# Mutating a minibinder against a bacterial DUF6389 protein

A phenylalanine in a loop near the target's C-terminus is the landmark of this site. It offers an aromatic ring for a binder to lean on, with backbone groups on either side and a threonine-bearing helix nearby. The target is a bacterial DUF6389 family protein, possibly just one domain of it, and the binder is a 66-residue helical minibinder.

Target sequence: MTRDEYIQHVEAVLGEHTESATSRLAAALIDVPPKVQKVEIQIFVDQDGEGFLDVRVELVGPDLFVLNRAIATYAELFRTRMTEEGLEPALPLMEPGGESFSVHDTLTDCAATWLSTVWVKTRRTAFHIPIVVVSHDGYGATTPFNLDHPA

Starting binder: SILREMGFSEKQIQKFNEQYDKISELAREVVIEENPDLSPEELEKEIEKAKKEIFEMLLYNLKQRQ

Predicted complex (target, then binder):
Amino acid sequence: MTRDEYIQHVEAVLGEHTESATSRLAAALIDVPPKVQKVEIQIFVDQDGEGFLDVRVELVGPDLFVLNRAIATYAELFRTRMTEEGLEPALPLMEPGGESFSVHDTLTDCAATWLSTVWVKTRRTAFHIPIVVVSHDGYGATTPFNLDHPA
Amino acid sequence: SILREMGFSEKQIQKFNEQYDKISELAREVVIEENPDLSPEELEKEIEKAKKEIFEMLLYNLKQRQ
């Protein structure tokens, strides 16, 4: 599978989840406590496998546990699980190290681009807290990606 | 183009334009849905404002990688 073919498959799957992720992000960001200093949207790619993706919202500020428990119902924007039929949602499951391109970096950058589209659909009112897309393990060529940036 | 004048490669410019076109089209749909009572002229003004904000967001992040 070429890098471009992989990207096309990933974008199609993420696209099917844009509406769900938009609703969940909007819900997570309703009534954000004034002490929140930053919102991180964290991208996790599995270190032991390739093609796995988890995307979650984290609030940064004092009392991190309390802050993030308040949004726990909505924080997961996308998550793959291995099932009998493969990954669910059906991202391509890739052999570790079996491709001529970095699957971890490519998947991370696809997720960051996708989160830009989620953010456009979510952003309805002024939001004064920095929002950044970050890779948990340092993958990707485009992360950190600032969804709300200084003027 | 202004991106080429700023020193970005053809690959960077192509990716930027693809992202910009995709997100801008979505923003147009959002603005129309949110503003059913605006005149066509008022809608286009809001759409152009949203597209400018998208351009600035994408440019900011492209510069961070330079």
């Amino acid at each position: 599978m070429t890098r471009d073919e992989y990207i096309q498959h990933v974008e199609a799957v993420l696209g099917e989840h844009t509406e769900s992720a938009t609703s969940r992000l909007a819900a997570a960001l309703i009534d954000v406590p004034p002490k929140v200093q930053k919102v991180e949207i964290q991208i996790f790619v599995d270190q032991d496998g390739e093609g796995f993706l988890d995307v979650r919202v984290e609030l940064v500020g004092p009392d991190l546990f309390v802050l993030n428990r308040a949004i726990a119902t909505y924080a997961e924007l996308f998550r793959t699980r291995m099932t009998e039929e493969g990954l669910e949602p059906a991202l391509p499951l890739m052999e570790p190290g079996g491709e001529s391109f970095s699957v971890h970096d490519t998947l991370t950058d696809c997720a960051a681009t996708w989160l830009s589209t989620v953010w456009v659909k979510t952003r309805r009112t002024a939001f004064h807290i920095p929002i950044v897309v970050v890779s948990h393990d340092g993958y990707g060529a485009t992360t950190p990606f600032n969804l709300d940036h200084p003027a | 183009s202004i991106l080429r004048e700023m020193g970005f490669s053809e690959k960077q410019i192509q990716k930027f334009n693809e992202q910009y076109d995709k997100i801008s089209e979505l923003a147009r749909e959002v603005v129309i849905e949110e503003n059913p009572d605006l005149s066509p002229e008022e809608l286009e003004k809001e759409i152009e404002k949203a597209k400018k904000e998208i351009f600035e967001m994408l440019l900011y992040n492209l510069k961070q990688r330079q």

Every structure here was modelled, and every rise, fall or standstill in affinity was a computed estimate, never a measurement.

At the start, Leu26 and Val30 on the binder's second helix lay against the target helix carrying Thr117, Val120 and Lys121. The binder's third helix followed the target loop from Ala141 to Pro150, using Met57, Leu58, Tyr60, Asn61 and Arg65. Each step mutated the running best and was compared with it.

## Step 1: Asn61Ile

Asn61Ile, in the binder's third helix, lowered predicted affinity. The asparagine had rested against the target's Phe145 and Asn146 and hydrogen-bonded to the Asn146 backbone. The variant could not be placed reliably, so its contacts were unknown. Isoleucine has no side-chain donor or acceptor, and losing that bond was a plausible cause.

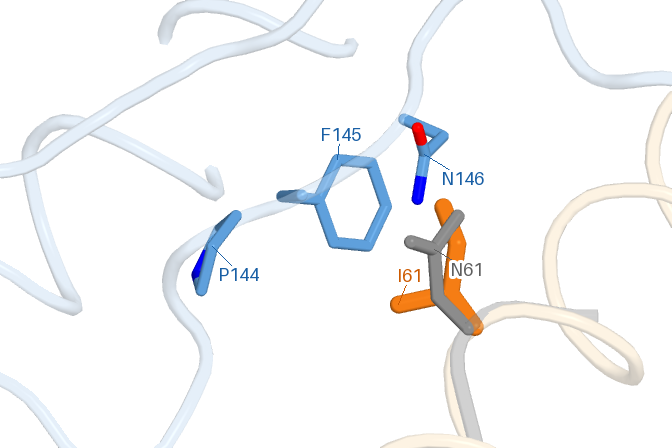
Asn61Ile laid onto the earlier pose near Phe145 and Asn146, with the old side chain gray, the new one orange and target residues blue. Dashes in these pictures mark polar contacts in a single prediction; only those that persist from model to model count as bonds in the text.

## Step 2: Val31Ile

With Val31Ile in the second helix, predicted affinity was essentially unchanged. Valine had made no consistent contact, and the slightly longer isoleucine only grazed the target's Arg123. Elsewhere, the binder's Ile23 settled against the target's Thr113 and Ser116, but its Tyr60 left Pro150 and its Glu34 came near the target's like-charged Glu19. Those shifts may have cancelled out. The starting design remained the running best.

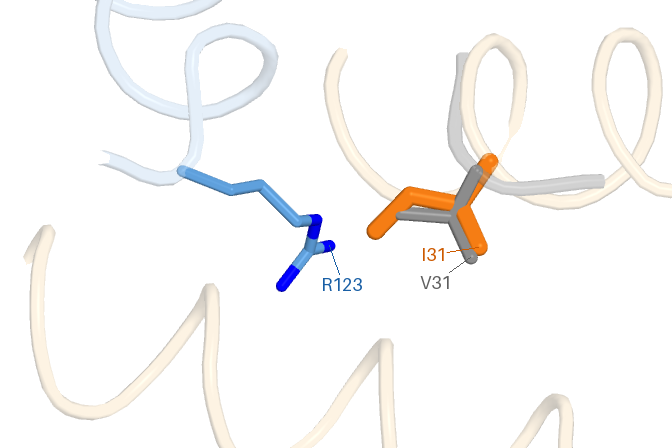
Val31Ile beside the target's Arg123, with the old binder laid onto the new pose.

## Step 3: Asn61Arg

Predicted affinity was much lower with Asn61Arg, and the modelled complex became uncertain. Arginine can donate hydrogen bonds, but it is charged and reaches far beyond asparagine. Taken with the isoleucine result, this suggested that the spot beside the target's Phe145 and Asn146 needed a polar group at just the right distance from the backbone.

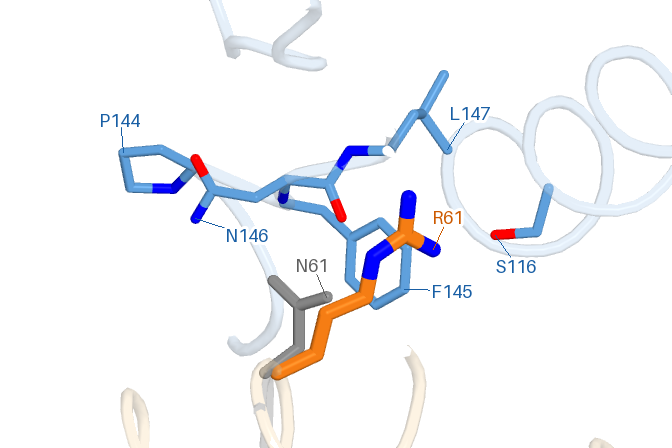
Asn61Arg laid onto the earlier pose, near the target's Phe145, Asn146 and Leu147.

## Step 4: Glu56Leu

Glu56Leu, in the third helix, left predicted affinity about where it was. Glutamate had only brushed the target's His149, and leucine found no regular partner. At the edge of the interface, trading charge for hydrophobic surface apparently offered nothing new to bury. The mutation was not kept.

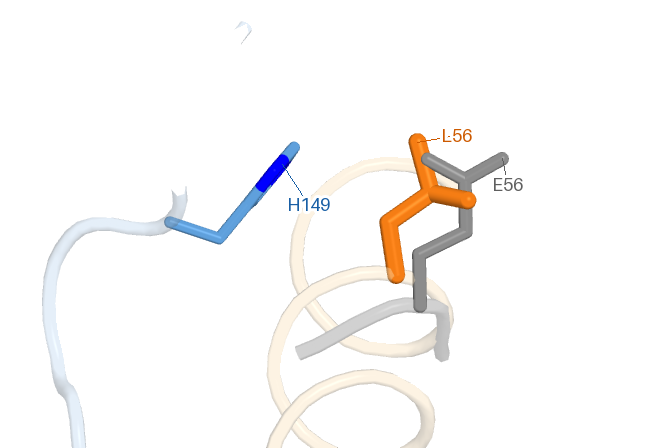
Glu56Leu next to the target's His149.

## Step 5: Glu56Gln and Arg65Leu

Together, Glu56Gln and Arg65Leu made little difference to predicted affinity. Gln56 lost the faint contact with the target's His149. Arg65, at the end of the third helix, had hydrogen-bonded to the backbone of the target's Ala141, Thr142 and Thr143, whereas leucine merely skimmed Ala141. The binder's Tyr60 also slipped off Pro150.

Arginine's bonds may have been worth less than they looked, since exposed polar groups can bond to water instead, though the paired mutation clouded that reading. Neither change was retained.

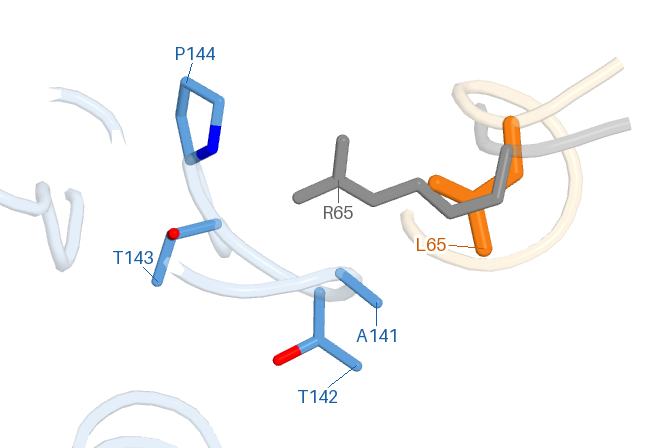
Arg65Leu beside the target's Ala141, Thr142 and Thr143.

## Step 6: Glu53Tyr and Met57His

Glu53Tyr with Met57His, both in the third helix, sent predicted affinity far lower. Glu53 had no lasting contact, while Met57 had lain against the target's Leu147 and His149. No dependable pose emerged for the variant. A stiff, polar ring might fit poorly where flexible methionine had been, but the tyrosine could also have been responsible.

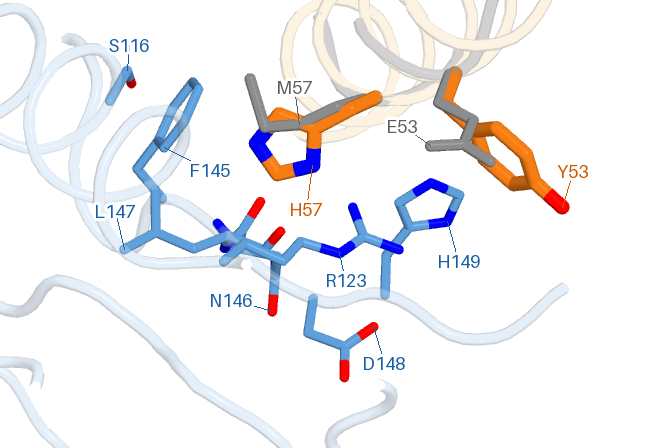
Met57His and Glu53Tyr laid onto the earlier pose, with the target's Arg123, Leu147 and His149 among the residues drawn.

## Step 7: Glu56Pro

Predicted affinity was lower for Glu56Pro, and the binder's placement was unclear. Glutamate's slight contact with the target's His149 had been dispensable in earlier steps, so the likelier problem was the binder's own fold. Proline lacks the backbone NH that a helix needs, and it could have bent the helix carrying Met57, Tyr60 and Asn61.

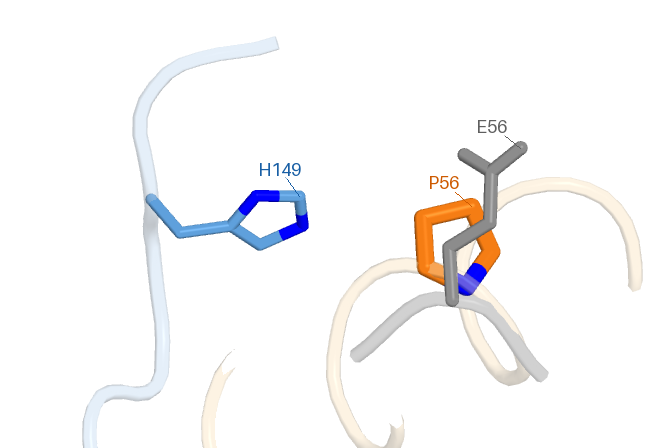
Glu56Pro near the target's His149.

## Step 8: Ile23His

Ile23His, in the second helix, raised predicted affinity. Isoleucine had been only in loose contact with the target's Ser116, Thr117 and Val120. Histidine fitted against these residues and hydrogen-bonded to Ser116, although the binder's Tyr60 lost Pro150. A ring with polar nitrogens plausibly suited this mix of hydroxyl and methyl groups, at least in this pose. The variant became the running best.

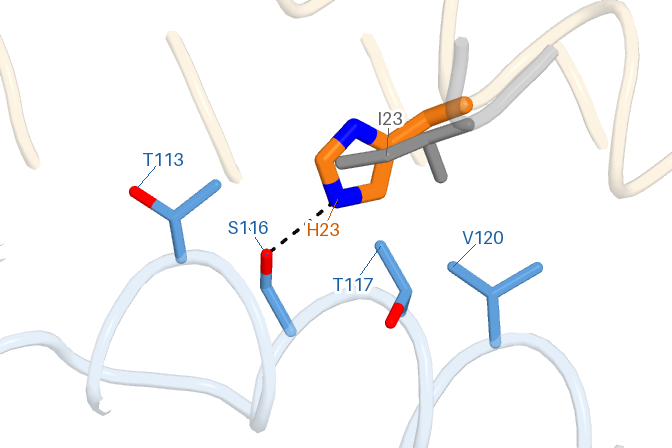
Ile23His against the target's Thr113, Ser116, Thr117 and Val120.

## Step 9: Asn61Arg

On the His23 background, Asn61Arg again made predicted affinity much lower. Here the asparagine had bonded to both the backbone and the side chain of the target's Asn146 while lying against Phe145. The arginine variant had no trustworthy pose. The improvement on the second helix evidently could not make up for losing this compact amide.

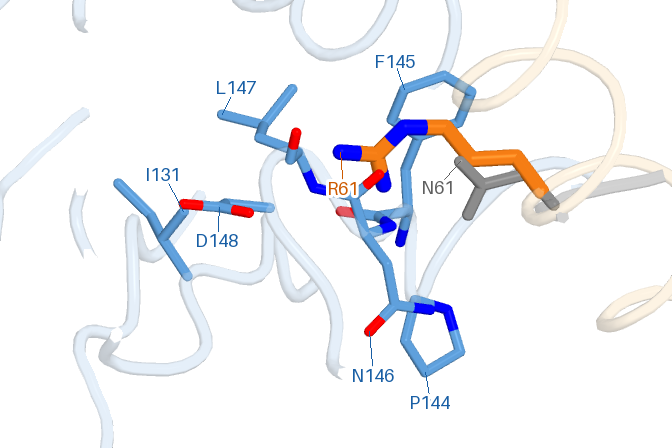
Asn61Arg laid onto the earlier pose, beside the target's Pro144, Phe145 and Asn146.

## Step 10: Tyr60Asn

A large drop in predicted affinity followed Tyr60Asn, in the third helix. The tyrosine had covered the target's Asn146 and His149, and the variant could not be positioned with any certainty. Asparagine probably lacked the broad, flat surface needed to span that stretch of loop, and it is also a poorer helix former.

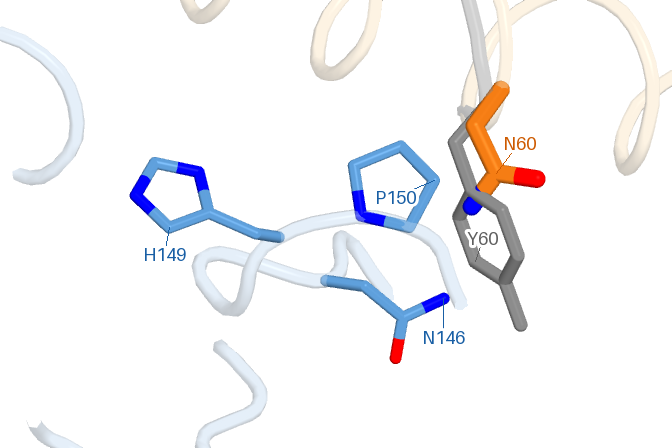
Tyr60Asn by the target's Asn146, His149 and Pro150.

## Step 11: Leu26Val

Predicted affinity was higher with Leu26Val, in the second helix. Leucine had contacted the target's Thr117, Val120 and Lys121, and valine kept only Val120 and Lys121. The binder's His23 also lost its hydrogen bond to Ser116. These losses did not explain the gain, though a shorter side chain may have let the helices sit together more comfortably. The design with His23 and Val26 became the running best.

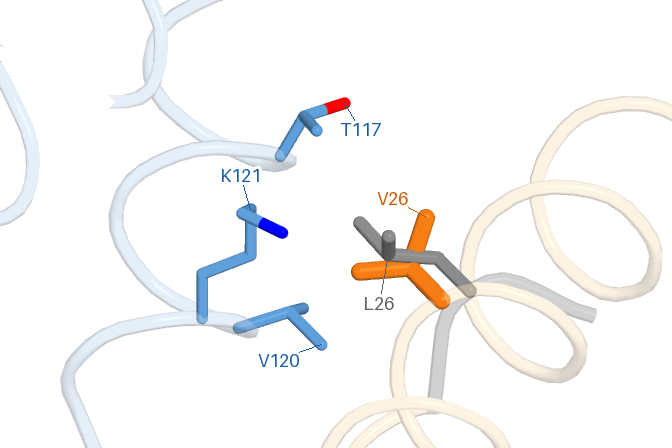
Leu26Val facing the target's Thr117, Val120 and Lys121.

## Step 12: Lys15Ile

Lys15Ile, early in the second helix, left predicted affinity far lower. Lysine had no persistent contact with the target, and the variant gave no reliable complex, so the contacts offered no explanation. The mutation might have acted indirectly, through the binder's shape.

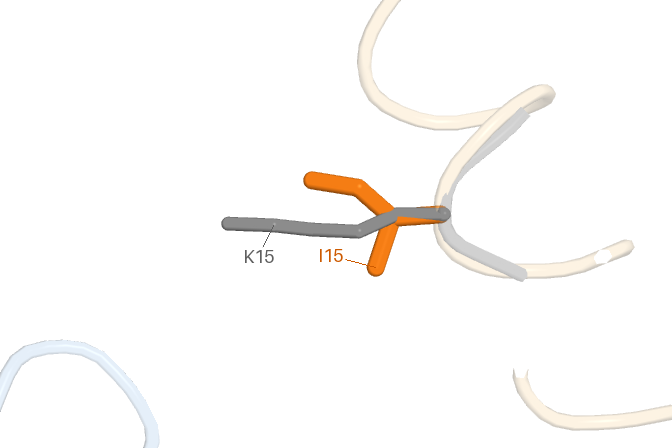
Lys15Ile laid onto the earlier pose, with no target residue close enough to be drawn.

## Step 13: Val31Ala and Met57Leu

Predicted affinity fell sharply when Val31Ala was combined with Met57Leu. The binder's Val31 had just reached the target's Arg124, and its Met57 had nestled against Phe145 and Leu147. The variant's pose was too uncertain to read. Methionine had the more substantial contacts to lose, but this pair alone could not assign the cause.

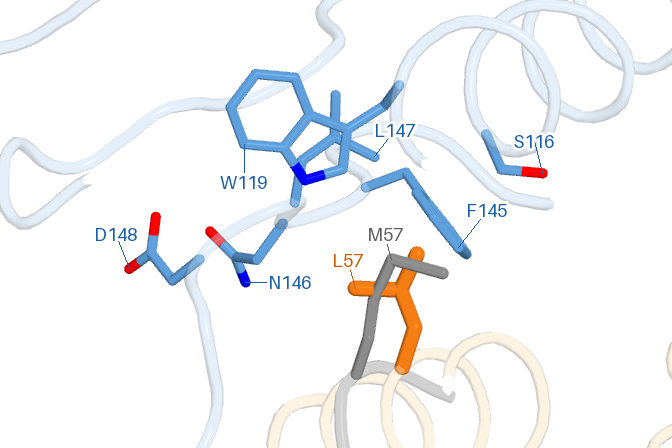
Met57Leu near the target's Trp119, Phe145 and Leu147.

## Step 14: Met57Leu

Met57Leu alone also gave much lower predicted affinity, so it was sufficient for a large loss without Val31Ala. Again, no convincing pose was found. Leucine is hydrophobic like methionine, but it is shorter and branched. The space beside the target's Phe145 and Leu147 seemed to call for reach and flexibility more than for hydrophobicity alone.

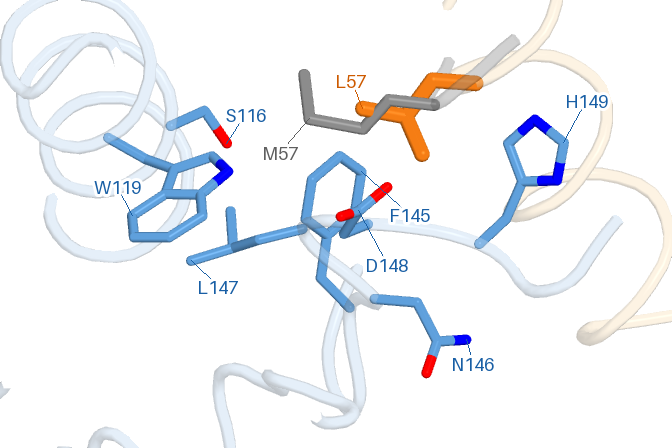
Met57Leu among the target's Trp119, Phe145, Leu147 and His149.

## Step 15: His23Ala and Val30Tyr

The second-helix pair His23Ala and Val30Tyr lowered predicted affinity greatly. Alanine kept only light contact with the target's Ser116 and Thr117, where histidine had fitted closely. Val30 had lain against the target's Lys121 and used its backbone to hydrogen-bond with Arg124, but tyrosine met the target's Thr18 instead.

The binder's Val26 lost Val120, while its Met57, Leu58 and Tyr60 gained contacts with Ser116, Phe145 and Pro150, respectively. The binder appeared to have shifted, whether from lost bulk at position 23, added bulk at position 30, or both.

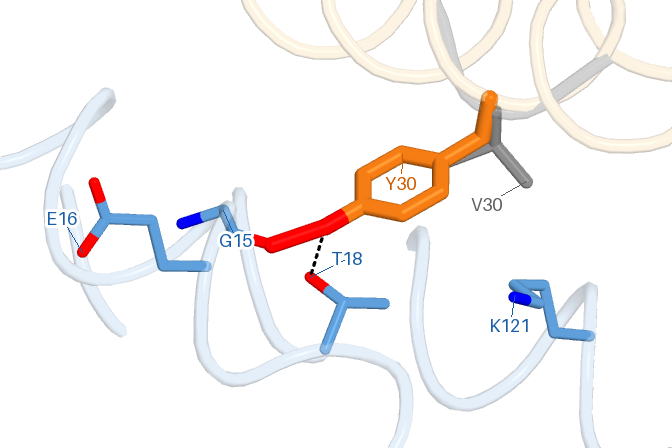
Val30Tyr near the target's Thr18 and Lys121, with the old binder laid onto the new pose.

## Step 16: Lys15Ile and His23Ile

With Lys15Ile and His23Ile together, predicted affinity was much higher. Ile15 lightly touched the target's Arg3, Ala141 and Thr142, where lysine had made no regular contact. The restored Ile23 lay against Thr113 and Ser116, giving up histidine's contacts with Thr117 and Val120.

Nearby, the binder's Glu18 formed a salt bridge with the target's Arg3, despite also approaching the like-charged Asp4, and its Gln19 hydrogen-bonded to Thr113. On the third helix, Ile54 lost the target's Val120, Met57 lost Leu147, and Arg65 lost a bond to the Pro144 backbone.

The early part of the second helix seemed to have swung into contact. Lys15Ile had been harmful alone and His23Ile was never tried alone with Val26, so neither could take sole credit. This design became the running best.

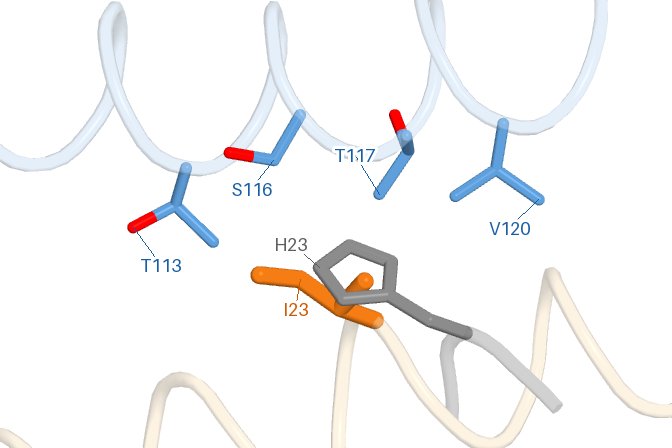
His23Ile against the target's Thr113, Ser116, Thr117 and Val120.

## Step 17: Met57Arg

Met57Arg produced no appreciable change in predicted affinity. Methionine had been touching the target's Phe145 and His149, and arginine lay against Leu147 instead. Arginine shares methionine's long, flexible stem, which may explain why it was tolerated when leucine was not, although the background also differed. Methionine stayed.

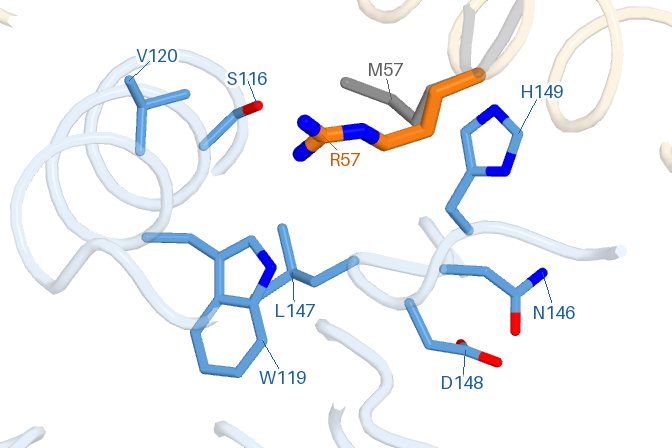
Met57Arg near the target's Trp119, Leu147 and His149.

## Step 18: Glu18Gln

Predicted affinity held roughly level with Glu18Gln, in the second helix. The salt bridge to the target's Arg3 shrank to a glancing contact, and the binder's Gln19 no longer rested on Thr113. Removing the charge also ended the repulsion from the target's Asp4, which may have balanced those losses. Glutamate was retained.

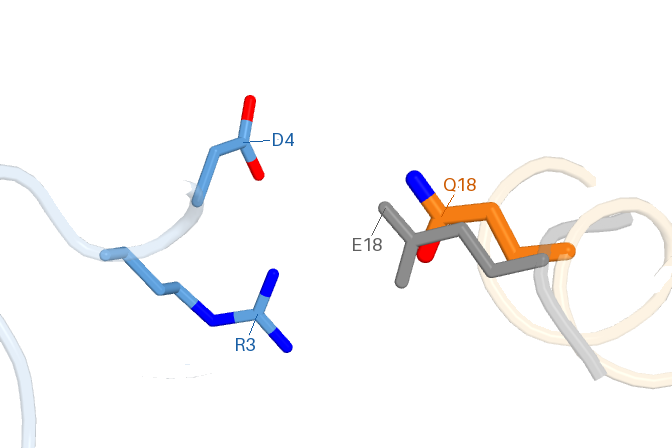
Glu18Gln beside the target's Arg3 and Asp4.

## The resulting design

The overall best came from step 16, with a confidently modelled interface and much higher predicted affinity than the start. It differed only by Lys15Ile and Leu26Val, since position 23 had returned to isoleucine.

Final binder: SILREMGFSEKQIQIFNEQYDKISEVAREVVIEENPDLSPEELEKEIEKAKKEIFEMLLYNLKQRQ

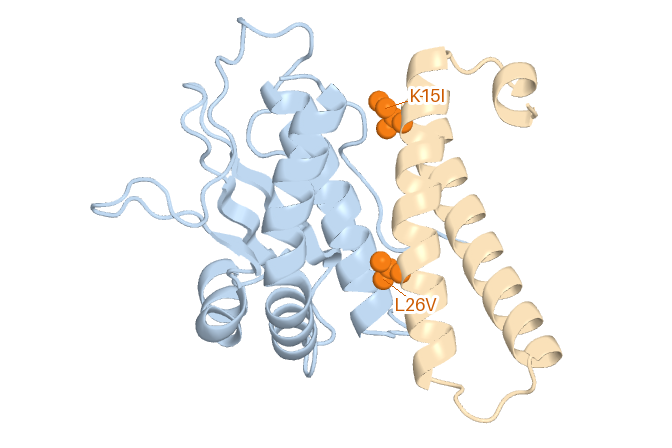
The whole final complex, with the target pale blue, the binder pale orange and side chains that differ from the start as orange spheres.

## What this target wants

Along the target's Phe145 loop, the predictions favored a compact amide at binder position 61 to bond with Asn146, a broad aromatic at 60 over Asn146 and His149, and a long, flexible side chain at 57. Leu58 also lay against Phe145 but was never varied. Arg65's backbone bonds appeared less important.

Against the target helix from Thr113 to Lys121, the predictions favored valine over leucine at binder position 26, and the best design kept valine at 30. Position 23 depended on context: histidine did better in the starting design, while isoleucine did best alongside Ile15 and Val26. Polar contacts completed the interface, with the binder's Gln19 bonding to Thr113 and its Glu18, Lys22 and Glu34 pairing with the target's Arg3, Glu11 and Arg123. Only the Glu18 salt bridge was tested, and it seemed optional.

The predictions disfavored isoleucine or arginine at 61, asparagine at 60, leucine at 57, proline within the third helix, Ala23 combined with Tyr30, and Ile15 while histidine occupied position 23.